Client: The target is a BON domain-containing protein from Alienimonas.

Target sequence: MIANRYSLDGETSRPRQDAVRSAVNRLVRDRTGALLSDLRVDVAPEPTDEREFSVVLTGRCGTFYCKQLAGVAAMAAAPGGVVRNRIAVG

Starting nanobody: QVQLVETGGGLVQAGGSLRLSCAASGSLSRILFMGWFRQAPGKEREFVATILRSGPVTYYADSVKGRFTISRDNGKNMVYLQMHSLKPEDTAIYYCAAIRGLGITKPSDVDYWGQGTQVTVSS

Modelled complex:
Amino acid sequence: MIANRYSLDGETSRPRQDAVRSAVNRLVRDRTGALLSDLRVDVAPEPTDEREFSVVLTGRCGTFYCKQLAGVAAMAAAPGGVVRNRIAVG
Amino acid sequence: QVQLVETGGGLVQAGGSLRLSCAASGSLSRILFMGWFRQAPGKEREFVATILRSGPVTYYADSVKGRFTISRDNGKNMVYLQMHSLKPEDTAIYYCAAIRGLGITKPSDVDYWGQGTQVTVSS
């Protein structure tokens, strides 16, 4: 993983954000396949609580079932993250 | 409501090896990272290594990189620290840590601590 190339001494949380983003992206794509298009995953610390982080999903799919699959996959790949599922249905 | 139990500490000569284990139990669904910190006599706890629970990503303090390897077995909720080429400076109480957020290098980032296991490296 790209994050393994970074030193942690004095580092920000950006490499860890990238690692979580990659894990979420992979699992969401695995679970939704061709049902979900234009997937974008954004990971950031929560502005109101530095101990929490958000995972924002955007994209398009044809059913609420597909949107639900994506959300569940994101929660599994990013335990403890606040998943904001903004995938459009229709 | 996470419990962490460390084992595997002991006395070893410089240049030797030890393997620490951490058994995790309880409500692990929000734990993003697991890892190890250590506290030498008279010093603050310091970051040693962490691993992402959902992927193969690991992080190490510069002082242990190349000598220590963190790994996990999610099926058994275990995290391991394999230590090689031990130095007297590695003498410390080693604590298993569970972390919910993205910060991993400060004691204040840790949400749950184990009780610690002593590692003593003699010259």

Consultant: All structures and binding effects discussed here are computed predictions, and none is a measurement.

Client: The first round is L32G in the binder's CDR1, numbering sequentially along each chain. What does the leucine touch, and how does the edit fare?

Consultant: L32 nestles against target V20, F53 and A78. The glycine variant ranks far worse than the starting design, and the prediction cannot place it reliably on the target. The leucine probably fills a hydrophobic patch where helix, strand and loop meet, and glycine has no side chain to cover it.

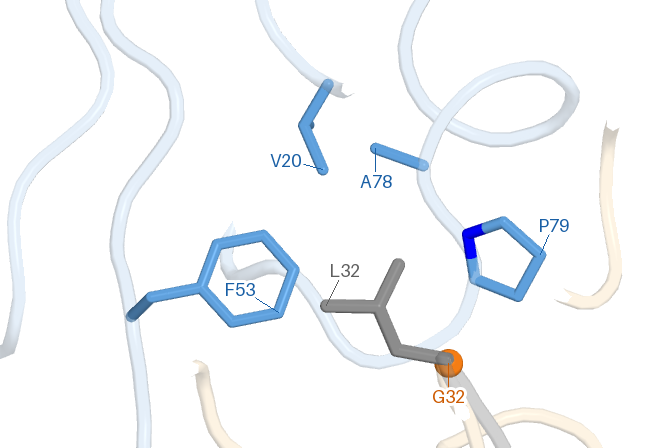
L32G with target V20, F53, A78 and P79, the old side chain in gray, the new residue in orange and the target in blue. Dashes in these pictures mark polar contacts in a single prediction; the text follows the consensus of the predictions, so the two can differ.

Client: What about T105S in CDR3?

Consultant: T105 only grazes target L8. The edit is predicted to be neutral, so the starting design remains the parent. Serine brushes D9 and G10 instead, which suggests that the threonine's extra methyl group contributes little here.

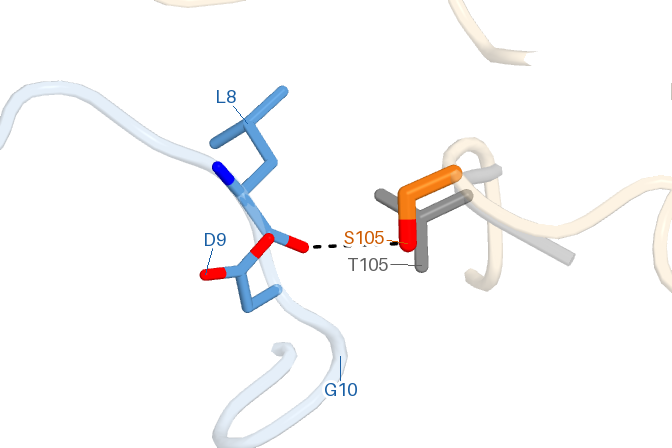
T105S near target L8, D9 and G10.

Client: How does S29Q, in CDR1, compare?

Consultant: S29 makes faint contact with P79 and G80 in a target loop. The variant scores level with the parent and is not kept. Glutamine meets the same two residues just as lightly, so its longer polar side chain apparently finds no new partner.

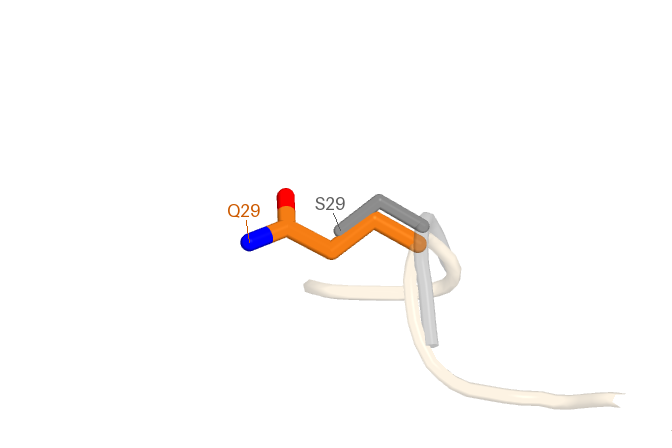
S29Q, with no target residue near enough to be drawn.

Client: Next is L102Q in CDR3. What is the leucine doing?

Consultant: Its backbone hydrogen-bonds to target R16, and its side chain lies against Q17, P45 and F53. The edit is predicted to be strongly deleterious, and no dependable bound arrangement emerges. Glutamine is roughly as large as leucine, but its amide is likely a poor match for the nonpolar rings of P45 and F53. Burying an amide costs it its hydrogen bonds to water.

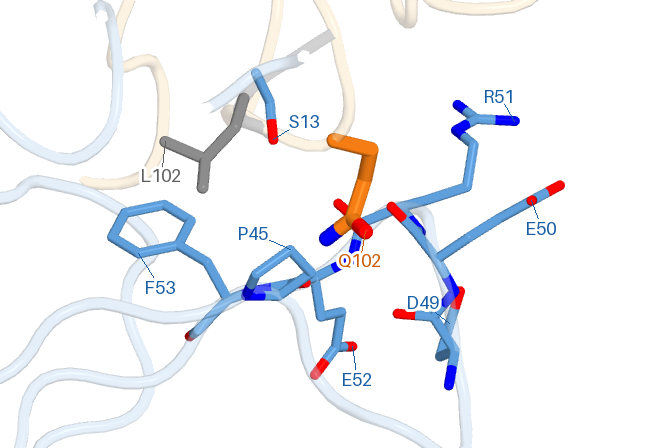
L102Q laid onto the earlier design's pose, with target S13, P45, D49, E50, R51, E52 and F53.

Client: What happens with S54T in CDR2?

Consultant: S54 rests on target A77 and hydrogen-bonds to its backbone. Threonine comes out ahead in the prediction, and this variant becomes the parent. It keeps both interactions and also presses against P79. The likely advantage is that the hydroxyl stays available for the hydrogen bond while an added methyl group supplies nonpolar contact.

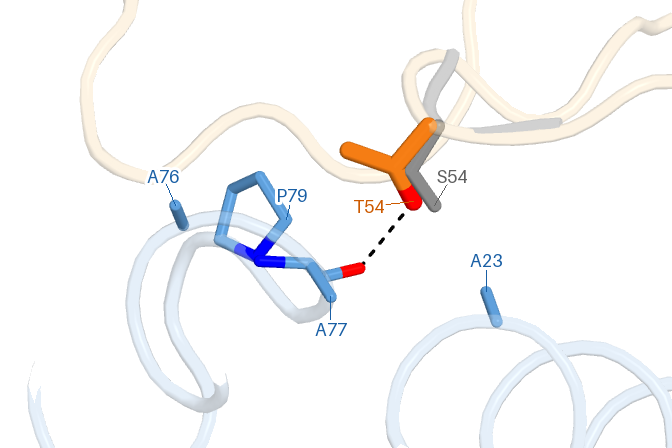
S54T with target A23, A76, A77 and P79.

Client: And G55S, one position along?

Consultant: G55 just reaches target R26. The variant ranks about the same as the parent, which stays in place. Serine lightly touches A23 as well as R26, and elsewhere binder Y59 picks up contact with target Y6. There seems to be room for a small side chain, though this polar one brings no clear gain.

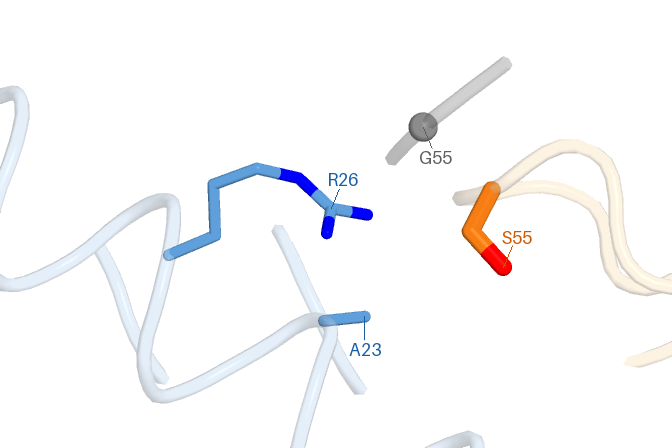
G55S beside target A23 and R26.

Client: What does the prediction make of L102Y?

Consultant: In this parent, L102 sits on target P45 and F53, with its backbone bonded to R16. The tyrosine variant is predicted to bind much worse, and its position on the target is uncertain. An aromatic ring might seem a natural partner for F53, but tyrosine is bulkier, more rigid and tipped with a hydroxyl. Taken with glutamine, this suggests a site that wants a nonpolar group of a particular shape.

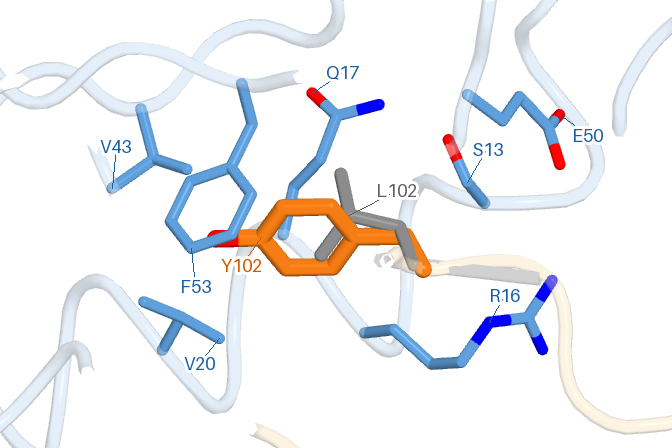
L102Y laid onto the earlier design's pose, with target S13, R16, Q17, V20, V43, E50 and F53.

Client: How about I31Y in CDR1?

Consultant: I31 has only a glancing contact with target P79. The variant scores far below the parent, with no trustworthy model of the complex. So small a contact does not explain that. The isoleucine may help shape CDR1 and position its neighbor L32, but that is conjecture.

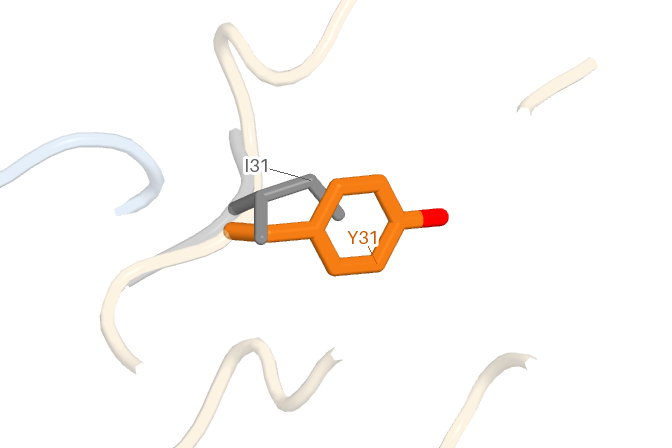
I31Y, with no target residue within drawing range.

Client: The next round is R100P in CDR3. What surrounds the arginine?

Consultant: It lies close to target R51, placing two positive charges together. The edit is predicted to be beneficial and is carried forward alongside S54T. Proline only skims R51 and F53. Elsewhere, binder S29 gains a backbone-to-backbone hydrogen bond with target G80, and binder R30 regains a salt bridge to target E52 seen in the starting design. Relief of charge repulsion is a plausible reason. Proline may also stiffen the loop, and this round cannot separate the two effects.

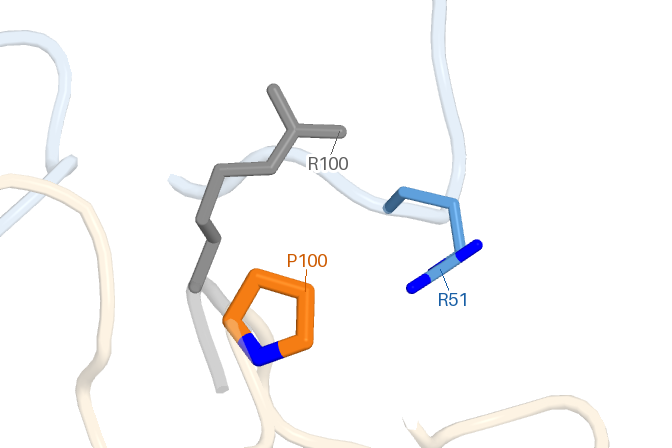
R100P next to target R51.

Client: What does G55A do in CDR2?

Consultant: G55 has no consistent contact with the target in the current parent. Alanine ranks better, so the parent now carries S54T, R100P and G55A. Its only contact is a light one with target A23, hardly enough to account for the gain. A methyl group may suit that nonpolar neighbor better than serine's hydroxyl, or it may steady the loop. Serine was tried on an earlier parent, so the comparison is indirect.

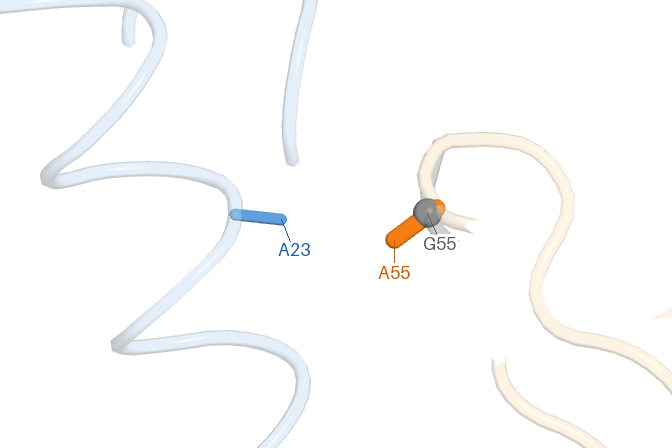
G55A beside target A23.

Client: Then there is D111K, a charge reversal in CDR3.

Consultant: D111 forms a salt bridge with target R51. The prediction puts the variant on a par with the parent, and the aspartate stays. Lysine makes only marginal contact with R51, while the backbone of binder V110 gains a hydrogen bond to that arginine. The new bond may offset the loss, or the salt bridge may be worth little, as is common for pairs exposed to water.

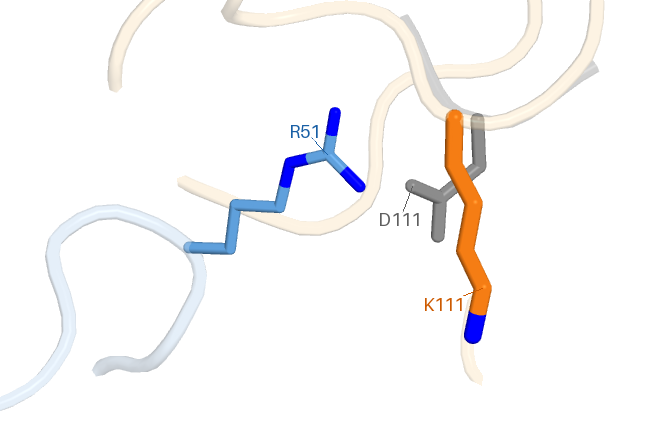
D111K with target R51.

Client: What about I104L, also in CDR3?

Consultant: I104 leans on R16, in a target helix. Leucine comes out far behind in the prediction. It still lies against R16, and binder Y59 even gains a hydrogen bond to the backbone of target P15, so the contacts do not explain the drop. Isoleucine branches closer to the backbone than leucine does, and that shape may matter for the fit or for the conformation of the loop.

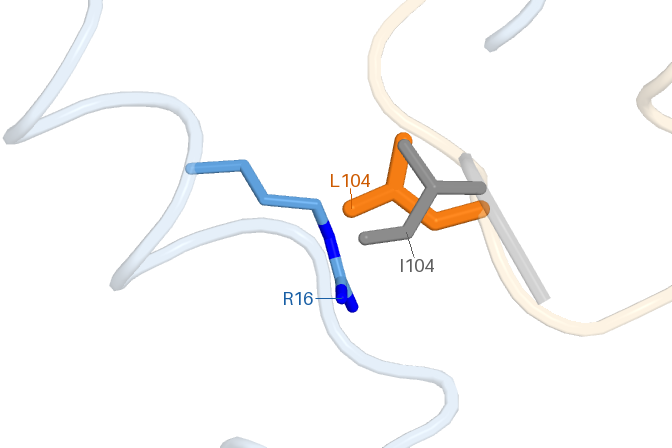
I104L against target R16.

Client: How does D109T fare in the same loop?

Consultant: D109 is in slight contact with target R51. The variant ranks worse than the parent. Threonine brushes target E50 instead. Losing a negative charge near R51 could contribute, but reversing the charge at binder position 111 is neutral in the prediction, so charge alone is a doubtful explanation.

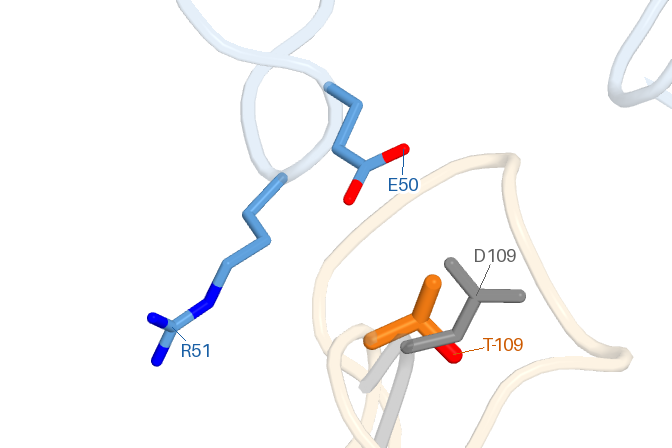
D109T near target E50 and R51.

Client: Next comes T54N in CDR2.

Consultant: T54 hydrogen-bonds to the backbone of target A77 and fits against A77 and P79. With asparagine, the design is predicted to bind far worse. The hydrogen bond moves to the backbone of A76, and the close packing on both A77 and P79 disappears. Serine and threonine each hold a hydroxyl near the main chain, whereas asparagine's amide reaches farther and apparently cannot reproduce that snug geometry.

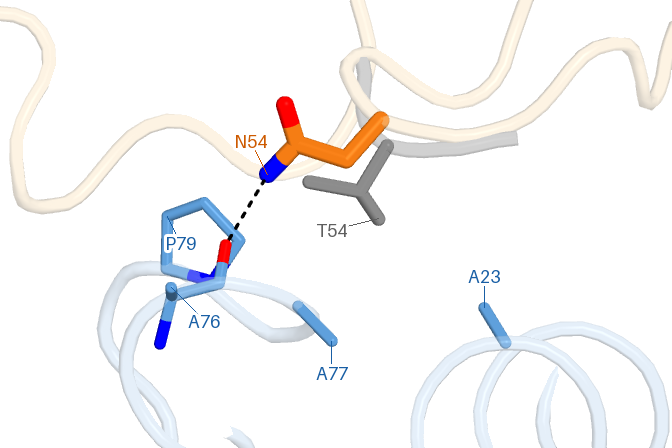
T54N with target A23, A76, A77 and P79.

Client: And D111I, which puts a nonpolar residue at that position?

Consultant: The parent's D111 is still paired with target R51. This edit is predicted to be neutral and is not adopted. Isoleucine lies against R51, and the backbone of binder V110 again bonds to the arginine. Since acidic, basic and nonpolar side chains all rank alike, the salt bridge looks replaceable.

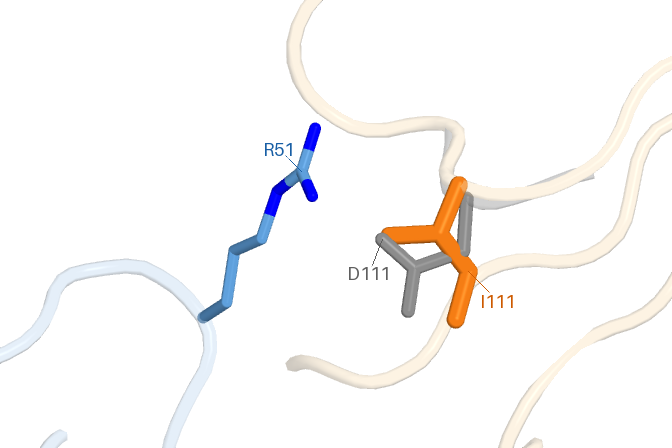
D111I with target R51.

Client: What is the result for I104P?

Consultant: This edit replaces the isoleucine resting on target R16, and it scores well below the parent, a large drop. Proline contacts target G10 instead, and binder L102 loses its backbone hydrogen bond to R16. L102 gains contact with target V20, and binder Y59 both touches P15 and bonds to its backbone, but these gains evidently do not compensate. Proline's constrained backbone probably reshapes the loop around R16.

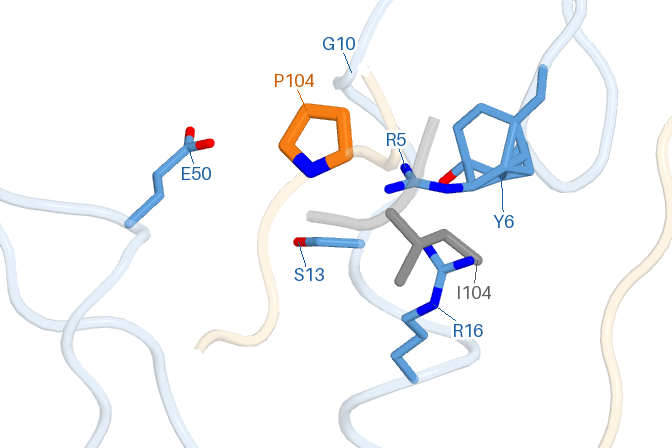
I104P, with the old binder laid onto the new pose and target R5, Y6, G10, S13, R16 and E50 drawn.

Client: How does I104W compare with the parent?

Consultant: Here a large aromatic side chain replaces the isoleucine on target R16. The edit is predicted to be severely deleterious. Tryptophan keeps that contact, but binder F33 and Y59 both lose theirs with R16. Y59 instead touches P15 and bonds to its backbone, and binder L102 reaches target V43. The bulky ring may crowd out its neighbors. All three replacements at position 104 bring Y59 to the P15 backbone, hinting that isoleucine maintains a local arrangement the others disturb.

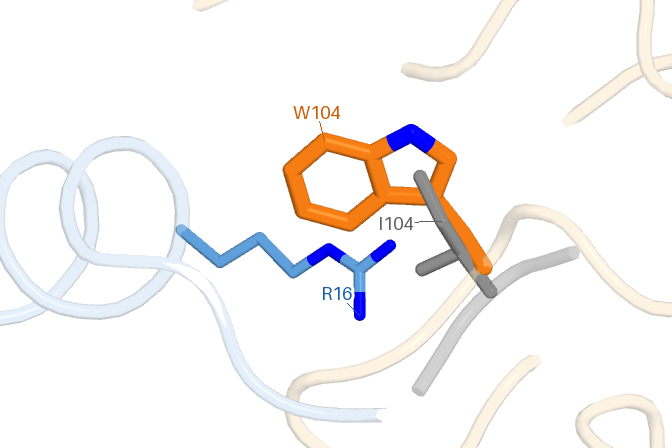
I104W against target R16.

Client: What about R30M in CDR1?

Consultant: In the current parent, R30 lies along target G80. Methionine comes out behind in the prediction. It touches G80 too, so that contact does not account for the difference. The arginine pairs with target E52 in some earlier models, and the loss of this occasional attraction may be the cost.

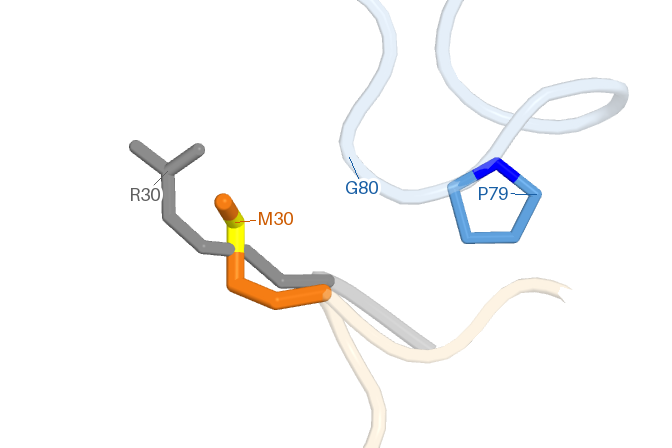
R30M near target P79 and G80.

Client: And L102V in CDR3?

Consultant: L102 now contacts target R16, Q17, P45 and F53, and retains its backbone hydrogen bond to R16. Valine ranks far worse, and the prediction settles on no reliable placement. It is nonpolar but shorter, and probably cannot reach across the site. With glutamine and tyrosine also far behind, leucine appears to supply the needed combination of length, shape and hydrophobicity.

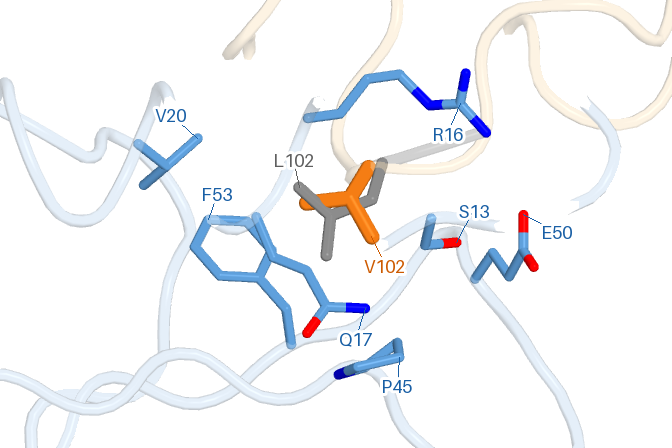
L102V with target S13, R16, Q17, V20, P45, E50 and F53.

Client: Which design comes out best overall?

Consultant: The one carrying S54T, R100P and G55A. It ranks far better than the starting design, and its interface is predicted with confidence.

Its sequence is: QVQLVETGGGLVQAGGSLRLSCAASGSLSRILFMGWFRQAPGKEREFVATILRTAPVTYYADSVKGRFTISRDNGKNMVYLQMHSLKPEDTAIYYCAAIPGLGITKPSDVDYWGQGTQVTVSS

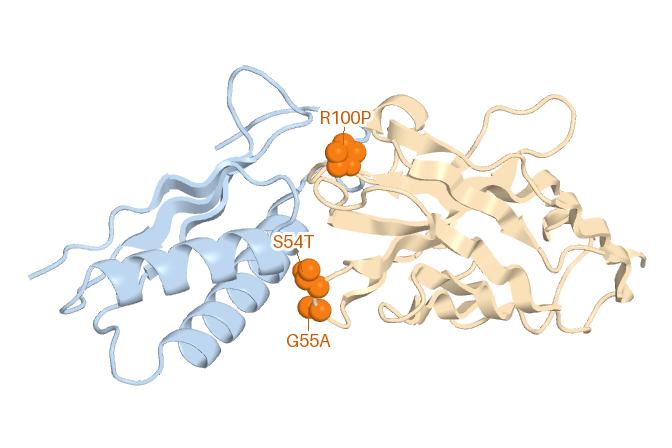
The whole final complex, with the target in pale blue, the binder in pale orange and the side chains that differ from the start as orange spheres.

Client: So what does this target want from a binder?

Consultant: The predictions favor two leucines on the target's nonpolar surface around F53: binder L32 against V20, F53 and A78, and binder L102 against R16, Q17, P45 and F53. They also favor isoleucine at binder position 104, which joins F33 and Y59 around target R16. In CDR2, threonine is preferred at position 54, bonding to the target's A77 backbone and touching P79, with alanine at 55. Proline is preferred to arginine at binder position 100, near target R51.

Binder R30, I31 and D109 are worth keeping, although their contacts do not fully explain why. Binder positions 29, 105 and 111 tolerate the edits tried. The modelled contacts of binder L52 and V57 with target A19, and the salt bridge from binder K106 to target E11, remain untested.

The predictions argue against removing the side chain at binder position 32, placing an amide at 54, or putting a polar, bulkier or shorter residue at 102. At positions 102 and 104, they disfavor even swaps that look conservative, so a hydrophobic side chain seems to need the matching shape as well.